The target was a bacterial 2Fe-2S ferredoxin-type domain-containing protein.

Target sequence: MKTVQRTWIVNGESRTVEIPPARRLIDVLRQDLKLTGVKEGCGEGECGACTILLNGAPVVSCLIPAGQVENGADIMTVEGLEKTERGRLLQQAYADKGAVQCGFCIPGMLMSSYALLSREPQPTEAQIREAHAGNLCRCTGYQKIVEAVQWAVEREGRAEGEGK

Starting minibinder sequence: RRTRFRMRYEDRNGEILALEQRSSASSREERLESAVRRVRRVLSQPLPHRFVSFEYPDDDDLFVIVLDEDGEPVEVPALSEDDLAALQ

This is the structural model for those sequences.
């Protein structure tokens, strides 16, 4: 089996893997890099459970051949959220609002929330719902996700005001 | 029972990569709808790959989805491997 070498920035750290280029990105993340916080629901690109950030944009990792991800790419998974203030706030917000019913959809939901707030720090409810439309939720319900994102936005705004 | 789908991509070097995965969609109509959604989702992602085609390779009377000149996914009749090779 042919392999390629790839070096990526994964959750802030340089990581090198040697992998078949057609191996799914989710499988590289979970199996070769041991990032098992990345979950697979449908495996078909329908549910969004496998959402990660690639160069800041949410992507479904189950539909990406790893060989298509170039050297130097920036990958963030749910494991990387604790390394950022925004990610820690989002994880706290999800927990406080009870948006943590099952373990499969929440990592992808968090990544979509993080990506949204990176481009729209004060989103409307409609923007929050649109950003999570690609993540199917059978356990938690979108209302709690909306509330969690809104809570995180409010706390992030106070922290900025306090530093002024 | 379960079918599989195949997505083909072209990398920056012109190499074709094929990803195959099991599919849970059951009816022809569900498979068409799912295929279009999957292709549109891949196209919305800012990746340096070029989508080439989507197909259900075990199902000769289904479709292949390719991109038209405007970059929109369109259905074409499924072609045999020999027919596809002749077009390349």
């Amino acid at each position: 089996m042919k392999t390629v070498q790839r070096t990526w920035i994964v959750n802030g750290e340089s990581r090198t893997v040697e992998i078949p280029p057609a191996r799914r990105l989710i499988d590289v993340l979970r199996q070769d890099l041991k990032l098992t916080g990345v979950k697979e629901g449908c495996g078909e690109g329908e549910c969004g459970a496998c959402t990660i950030l690639l160069n800041g944009a949410p992507v479904v990792s189950c539909l990406i051949p790893a060989g298509q991800v170039e050297n130097g790419a920036d990958i963030m998974t749910v494991e990387g959220l604790e390394k950022t203030e925004r990610g820690r706030l989002l994880q706290q917000a999800y927990a406080d609002k009870g948006a943590v019913q099952c373990g499969f959809c929440i990592p992808g939901m968090l990544m979509s929330s993080y990506a949204l707030l990176s481009r729209e720090p004060q989103p409307t409810e409609a923007q929050i719902r649109e950003a999570h439309a690609g993540n199917l939720c059978r356990c938690t319900g979108y209302q709690k996700i909306v509330e969690a994102v809104q809570w995180a936005v409010e706390r992030e705004g106070r922290a900025e005001g306090e530093g002024k | 029972r379960r079918t599989r789908f195949r997505m083909r991509y072209e990398d920056r070097n012109g190499e074709i990569l094929a990803l195959e995965q099991r599919s849970s969609a059951s009816s022809r109509e569900e498979r068409l709808e799912s295929a279009v959604r999957r292709v549109r989702r891949v196209l919305s992602q800012p990746l340096p790959h070029r989508f080439v085609s989507f197909e259900y390779p075990d199902d000769d009377d289904l479709f292949v989805i390719v991109l038209d000149e405007d970059g929109e996914p369109v259905e074409v009749p499924a072609l045999s491997e020999d027919d596809l090779a002749a077009l390349q």

All structures and outcomes described here were computed rather than measured, and remain unverified predictions.

The first variant, carrying the binder substitutions L19E and R22E, was predicted to bind more weakly than the starting design. In the binder's second strand, L19 had rested against target R24, L63 and P65, while R22 only grazed target E44. The variant could not be placed reliably on the target. Putting a carboxylate against a largely nonpolar patch was a plausible cause, though the two substitutions were not separated.

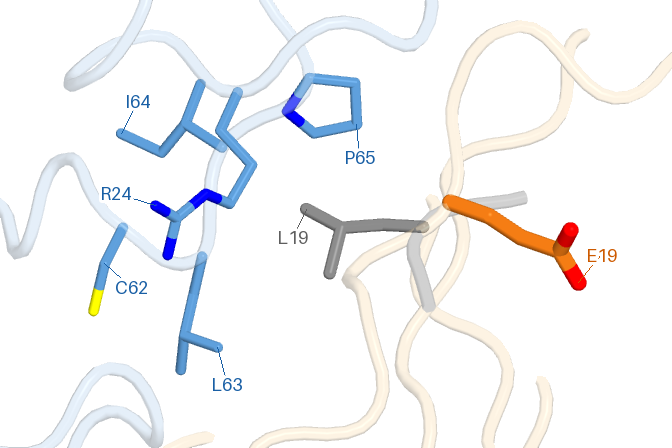
L19E beside target R24, L63, I64 and P65, with the old side chain in gray, the new one in orange and target residues in blue. These views use one predicted model apiece and draw its polar contacts as dashes; the text goes by what most predictions agree on, which may be fewer bonds.

Combining E10M with P46K also came out behind the starting design in the prediction. Binder E10, in the first strand, had only brushed target Q68, whereas the loop residue P46 lay against target A57. No dependable binding mode emerged. Proline restricts the backbone, so its replacement may have loosened the loop.

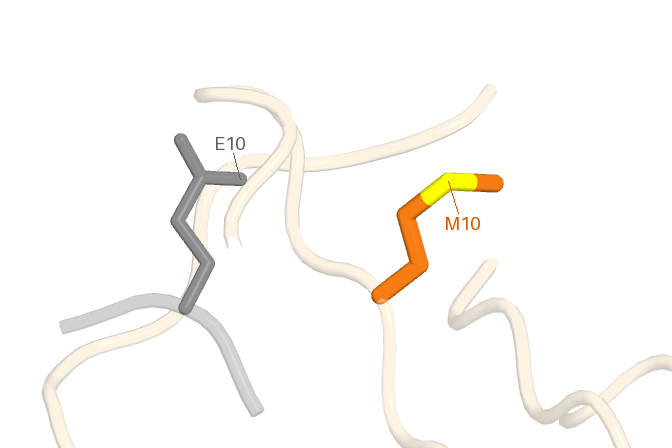
The E10M substitution, with no target residue near enough to be drawn.

The loop substitutions Q45E and L79E were together predicted to be helpful, and this variant became the incumbent, the design on which further changes were made. Like the glutamine before it, binder E45 lay against target V59 and hydrogen-bonded to the backbone of target V60. Position 79 had no persistent contact in either form. Elsewhere, binder M7, L17 and L19 gained contacts with target L63, P65 and I64, respectively, while binder P48 left target E70. The added nonpolar packing may have helped, but contacts at the substituted positions did not explain the gain.

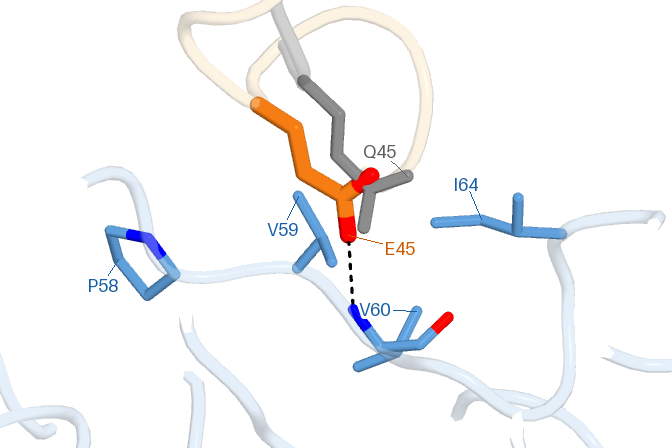
Q45E with target P58, V59, V60 and I64.

A variant with F5Y and R38K outperformed the incumbent in silico and replaced it. In the first strand, F5 had leaned on target E44 and L63; the tyrosine instead hydrogen-bonded to the backbone of E44. In the first helix, K38 kept the arginine's hydrogen bond to that same backbone and its salt bridge to target E46. It gave up the salt bridge and packing with E44 and settled against target G45 and L63. A hydroxyl and a positive charge both seemed suited to this acidic target loop, although neither substitution could be credited alone.

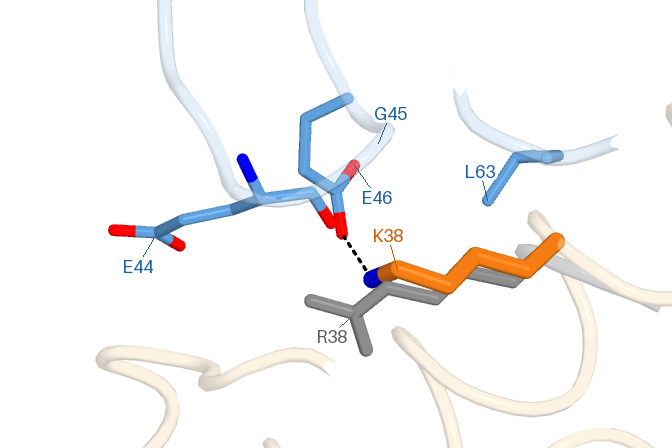
R38K among target E44, G45, E46 and L63.

With R12S and K38E, the design was expected to be a much weaker binder. The binder's loop residue R12 had formed a salt bridge with target E70, and its K38 another with target E46. Neither replacement could provide such a pairing, and the model found no convincing complex. Repulsion between the new glutamate and target E44 and E46 was a likely contributor.

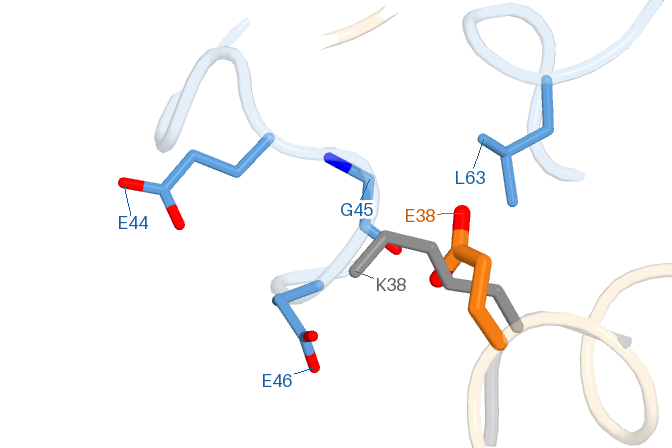
K38E with target E44, G45, E46 and L63.

R22Q paired with R41F underperformed the incumbent in silico. Binder position 22 stayed at the fringe of the interface. In the helix, R41 had hydrogen-bonded to the backbone of target E46 and G134 while lying against V60. Phenylalanine contacted target V60, L63 and G134 but could not supply those bonds, and binder L47 lost its contact with target L54. The ring's extra packing apparently did not offset the other changes.

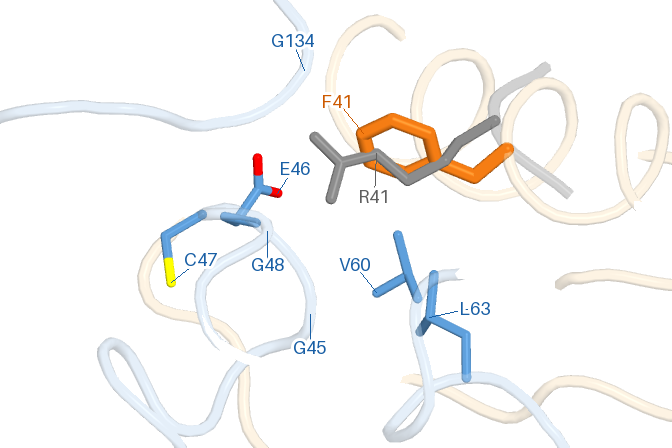
R41F near target G45, E46, V60, L63 and G134.

The combination of L17V and H49T was predicted to be very harmful. From the second strand, L17 had spanned target P21, P65, G67 and Q68, but the shorter valine reached only A22 and P65. In the binder's loop, threonine kept just a trace of the histidine's contact with target Q68. Some contacts formed elsewhere, but binder Y5 lost its hydrogen bond to target E44, and binder L19 parted from target R24. Both substitutions withdrew packing from target Q68, suggesting that side-chain reach mattered there.

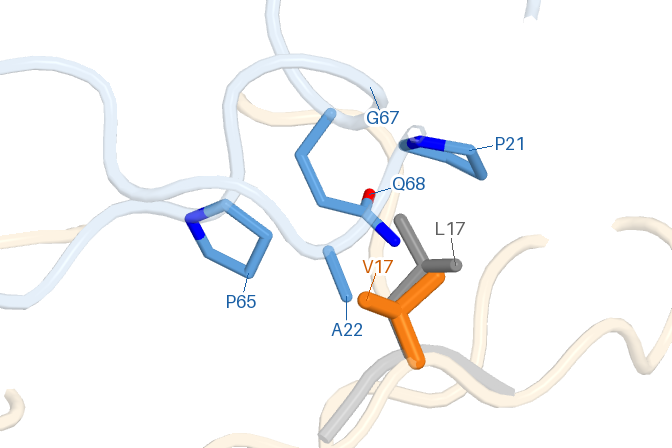
L17V with target P21, A22, P65, G67 and Q68.

The variant bearing Q21G and L47W was predicted to bind more tightly and became the incumbent. In the loop, tryptophan preserved the leucine's contacts with target L54, V59 and I64 and extended to Q68. In the second strand, glycine surrendered the glutamine's hydrogen bonds to target R24 and the backbone of C62. Binder Y5 also lost its bond to target E44, while binder K38 shifted its packing from target G45 to E44. Broader coverage of a hydrophobic patch by the indole may have outweighed the polar losses, but the glycine's own effect was not isolated.

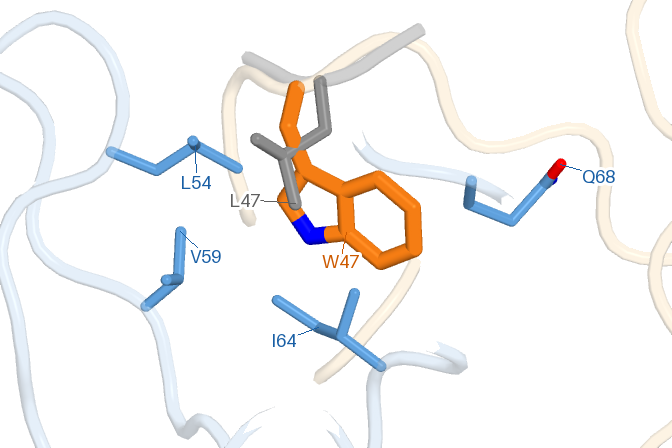
L47W against target L54, V59, I64 and Q68.

E10W together with E20Q came out far behind the incumbent in the prediction. Binder E10 had hydrogen-bonded to target Q68 through its own backbone, and binder E20, in the second strand, had made only glancing contact with target R24. The variant had no trustworthy placement, a result that these modest contacts did not explain.

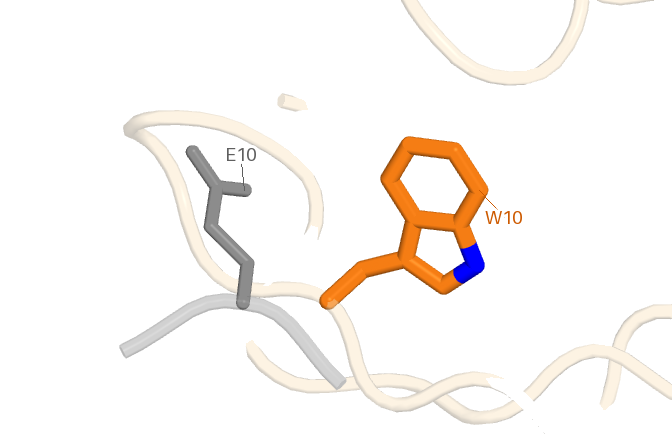
The E10W substitution, with no target residue within drawing range.

A variant with K38E and R41K, both in the helix, was predicted to bind far more weakly. In the incumbent, K38 formed a salt bridge with target E44, while R41 hydrogen-bonded to the backbone of target G45 and G134. No reliable complex was obtained. R41K conserved charge, whereas K38E reversed it beside the target's acidic loop and had now appeared in two severe setbacks, making it the likelier cause.

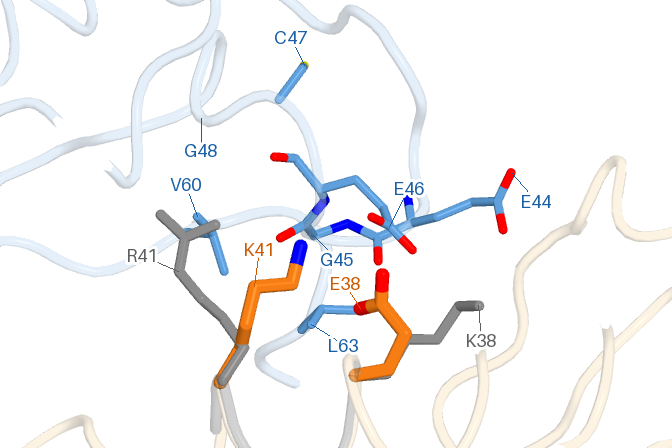
R41K and K38E with target E44, G45, E46, V60 and L63.

The adjacent strand substitutions A18N and L19R greatly underperformed in silico. Binder A18 had scarcely met target A22, while L19 had fitted against target R24, L63, I64 and P65. In the variant the binder shifted. Both new residues hydrogen-bonded to target Q68, and R19 also bonded to the backbone of target L63 while staying against I64 and P65. However, binder Y9 lost its own bond to that backbone and its contact with target P65, and binder L17 left target P21. The new polar contacts seemed to come at the expense of a better overall fit.

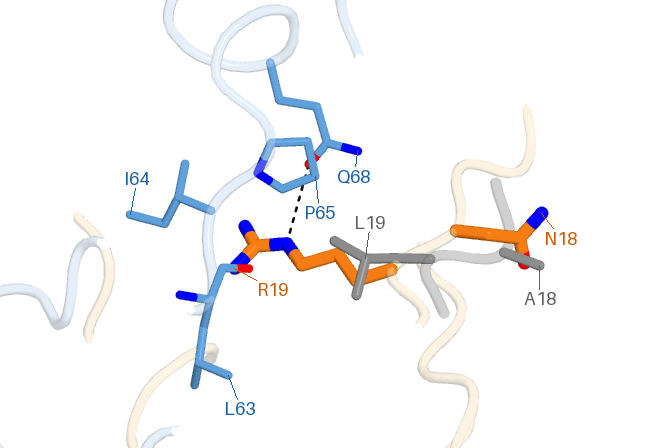
L19R and A18N with target L63, I64, P65 and Q68.

Introducing R41N and R50K was predicted to be highly harmful. The binder's loop residue R50 had no lasting contact with the target, whereas R41 reached target G45, V60 and G134. The model could not settle on a bound arrangement. Asparagine was perhaps too short to cover that span, and it also lacked the positive charge.

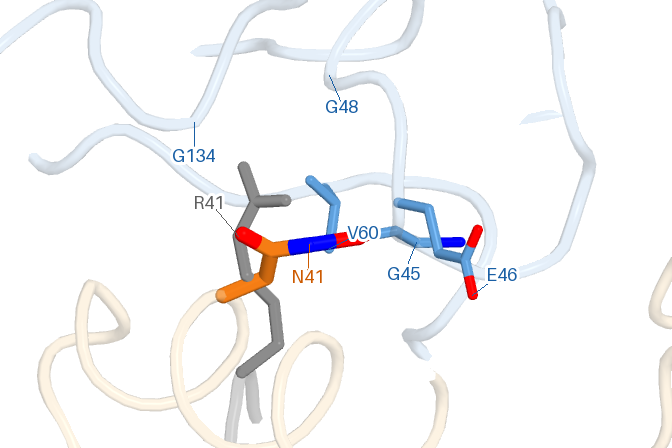
R41N near target G45, E46, V60 and G134.

A18V with L19Y was expected to give a far weaker binder. Binder position 18 had been peripheral, but L19 sat closely against target R24, L63, I64 and P65. With no credible complex to inspect, the cause could only be inferred: tyrosine may have been too bulky or too polar for the leucine's place.

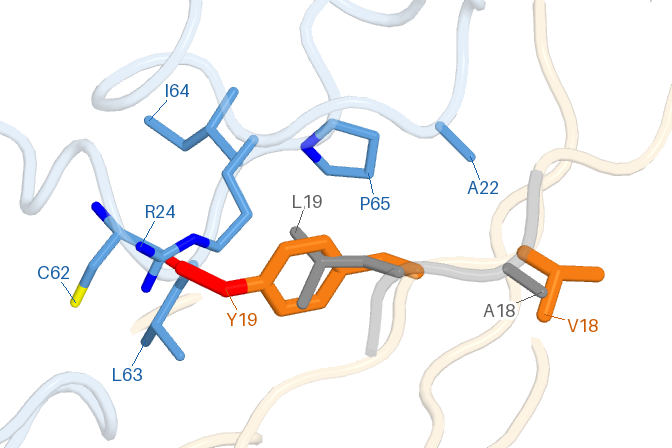
L19Y and A18V with target A22, R24, L63, I64 and P65.

L19F and R22H likewise finished far behind the incumbent in the prediction. Binder R22 had only skimmed target C42, G43 and E44, so suspicion again fell on the well-packed L19. This variant also lacked a reliable placement. Since phenylalanine is nonpolar, the result suggested that the site required leucine's shape as well as its hydrophobicity, although position 19 was never changed alone.

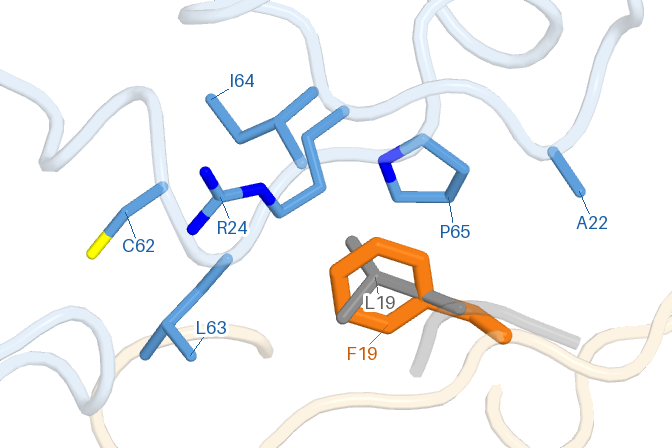
L19F beside target R24, L63, I64 and P65.

The helix variant K38R with R41Y was predicted to bind much more weakly. Binder K38 had paired with target E44, and binder R41 with the backbone of target G45 and G134; the variant's own contacts could not be established. Arginine had already been accommodated at position 38 in the starting design. That pointed toward the tyrosine, in keeping with the earlier setback for a variant with an aromatic ring at position 41.

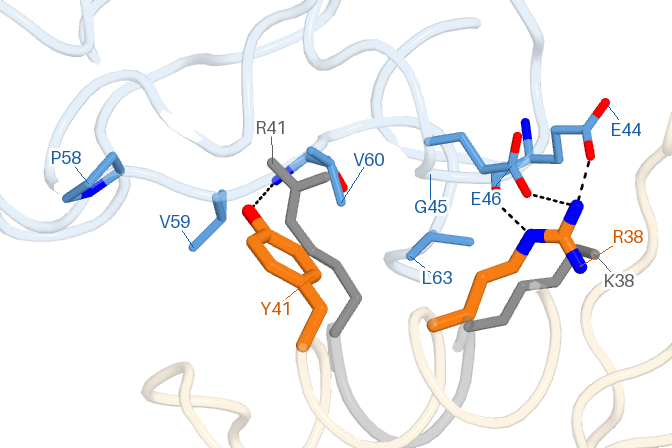
R41Y and K38R with target E44, G45, E46, V60 and L63.

R12E combined with R41K came out ahead in the prediction, and both were carried forward. Binder E12 lost the arginine's salt bridge to target E70 and made no persistent contact. Binder K41 gave up the hydrogen bonds to target G45 and G134, lying instead against V60 and L63. Neither the salt bridge nor those bonds therefore appeared essential, which strengthened the case against K38E in the earlier pairings. Lysine may have offered a useful mix of flexible aliphatic packing and positive charge near the acidic loop, but the contacts did not fully explain the improvement.

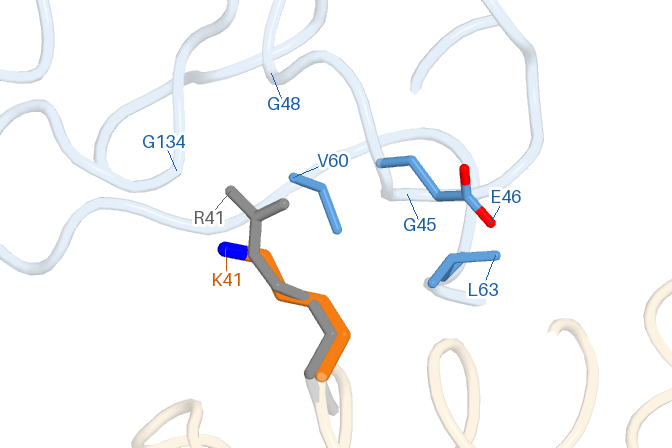
R41K with target G45, E46, V60, L63 and G134.

A variant containing L17Q and E20F badly underperformed the new incumbent in silico. Binder L17 had covered target P21, P65, G67 and Q68, while binder E20 hardly reached target R24. No well-defined complex resulted. A polar amide was probably a poor substitute for leucine against the target's proline rings, though a contribution from position 20 could not be excluded.

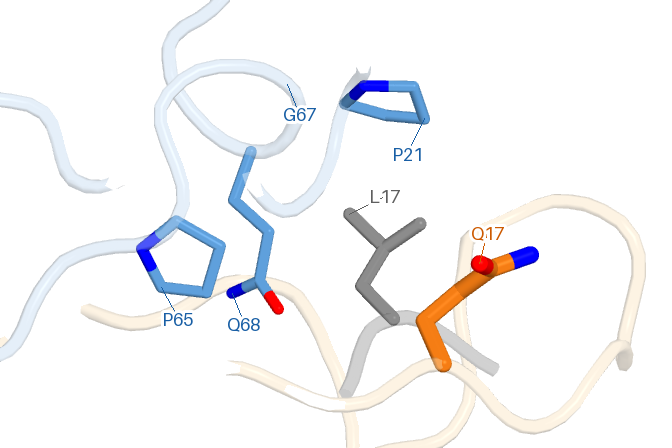
L17Q with target P21, P65, G67 and Q68.

A18L and P46R were together predicted to be strongly harmful. Binder A18 had lain at the edge of target A22, and binder P46 against target A57. The variant's position on the target was left uncertain. As with P46K, a long cationic residue may have disturbed a loop shaped by proline, although the larger side chain at position 18 could also have interfered.

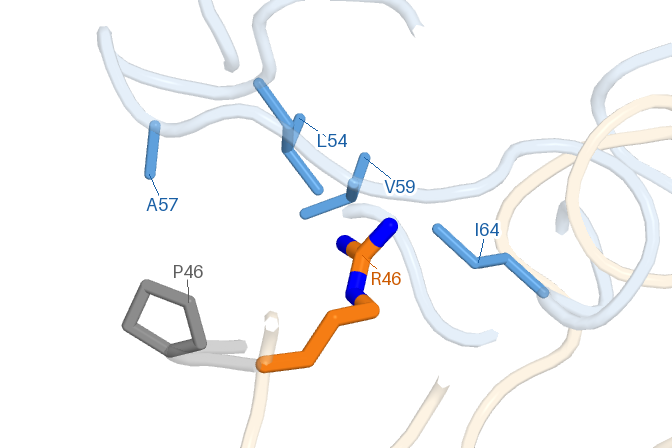
P46R with target L54, A57, V59 and I64.

The best design overall carried F5Y, R12E, Q21G, R38K, R41K, Q45E, L47W and L79E. It was predicted to bind far more tightly than the starting design, and its interface was modelled with confidence.

Final sequence: RRTRYRMRYEDENGEILALEGRSSASSREERLESAVRKVRKVLSEPWPHRFVSFEYPDDDDLFVIVLDEDGEPVEVPAESEDDLAALQ

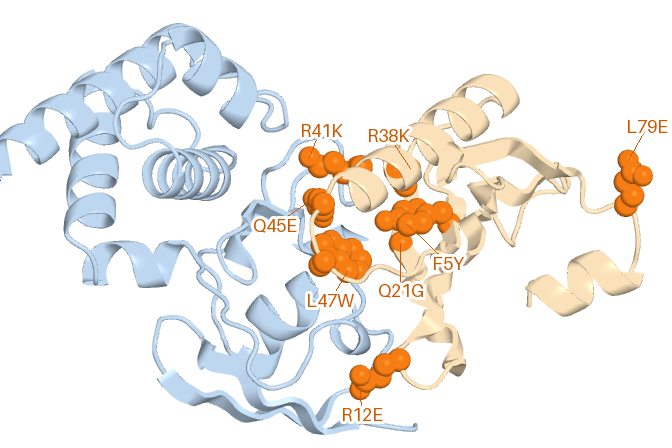
The whole final complex, with the target in pale blue, the binder in pale orange and side chains that differ from the start as orange spheres.

The predictions favored a binder that covered the target's nonpolar surface around V59, V60 and L63 to P65 with closely fitting side chains. On the binder, this meant leucines at 17 and 19, valine at 42 and tryptophan at 47, with proline retained at 46. Hydrogen bonds supported this packing, from binder Y9 and E45 to the backbone of target L63 and V60, and from the backbone of binder E10 and H49 to target Q68.

At the target's acidic loop, the predictions favored positive charges and hydroxyl groups. Binder R37 and K38 paired with target E46 and E44, binder S23, S24 and S34 hydrogen-bonded to target E44, and binder Y5 reached the backbone of target G43. Binder position 41 fared best with a long, flexible, cationic side chain. With the caution that every substitution was tested alongside another, the changes to avoid were an acid at 38, aromatic or short residues at 41, charged or aromatic residues at 19, smaller or polar residues at 17, and basic residues in place of P46.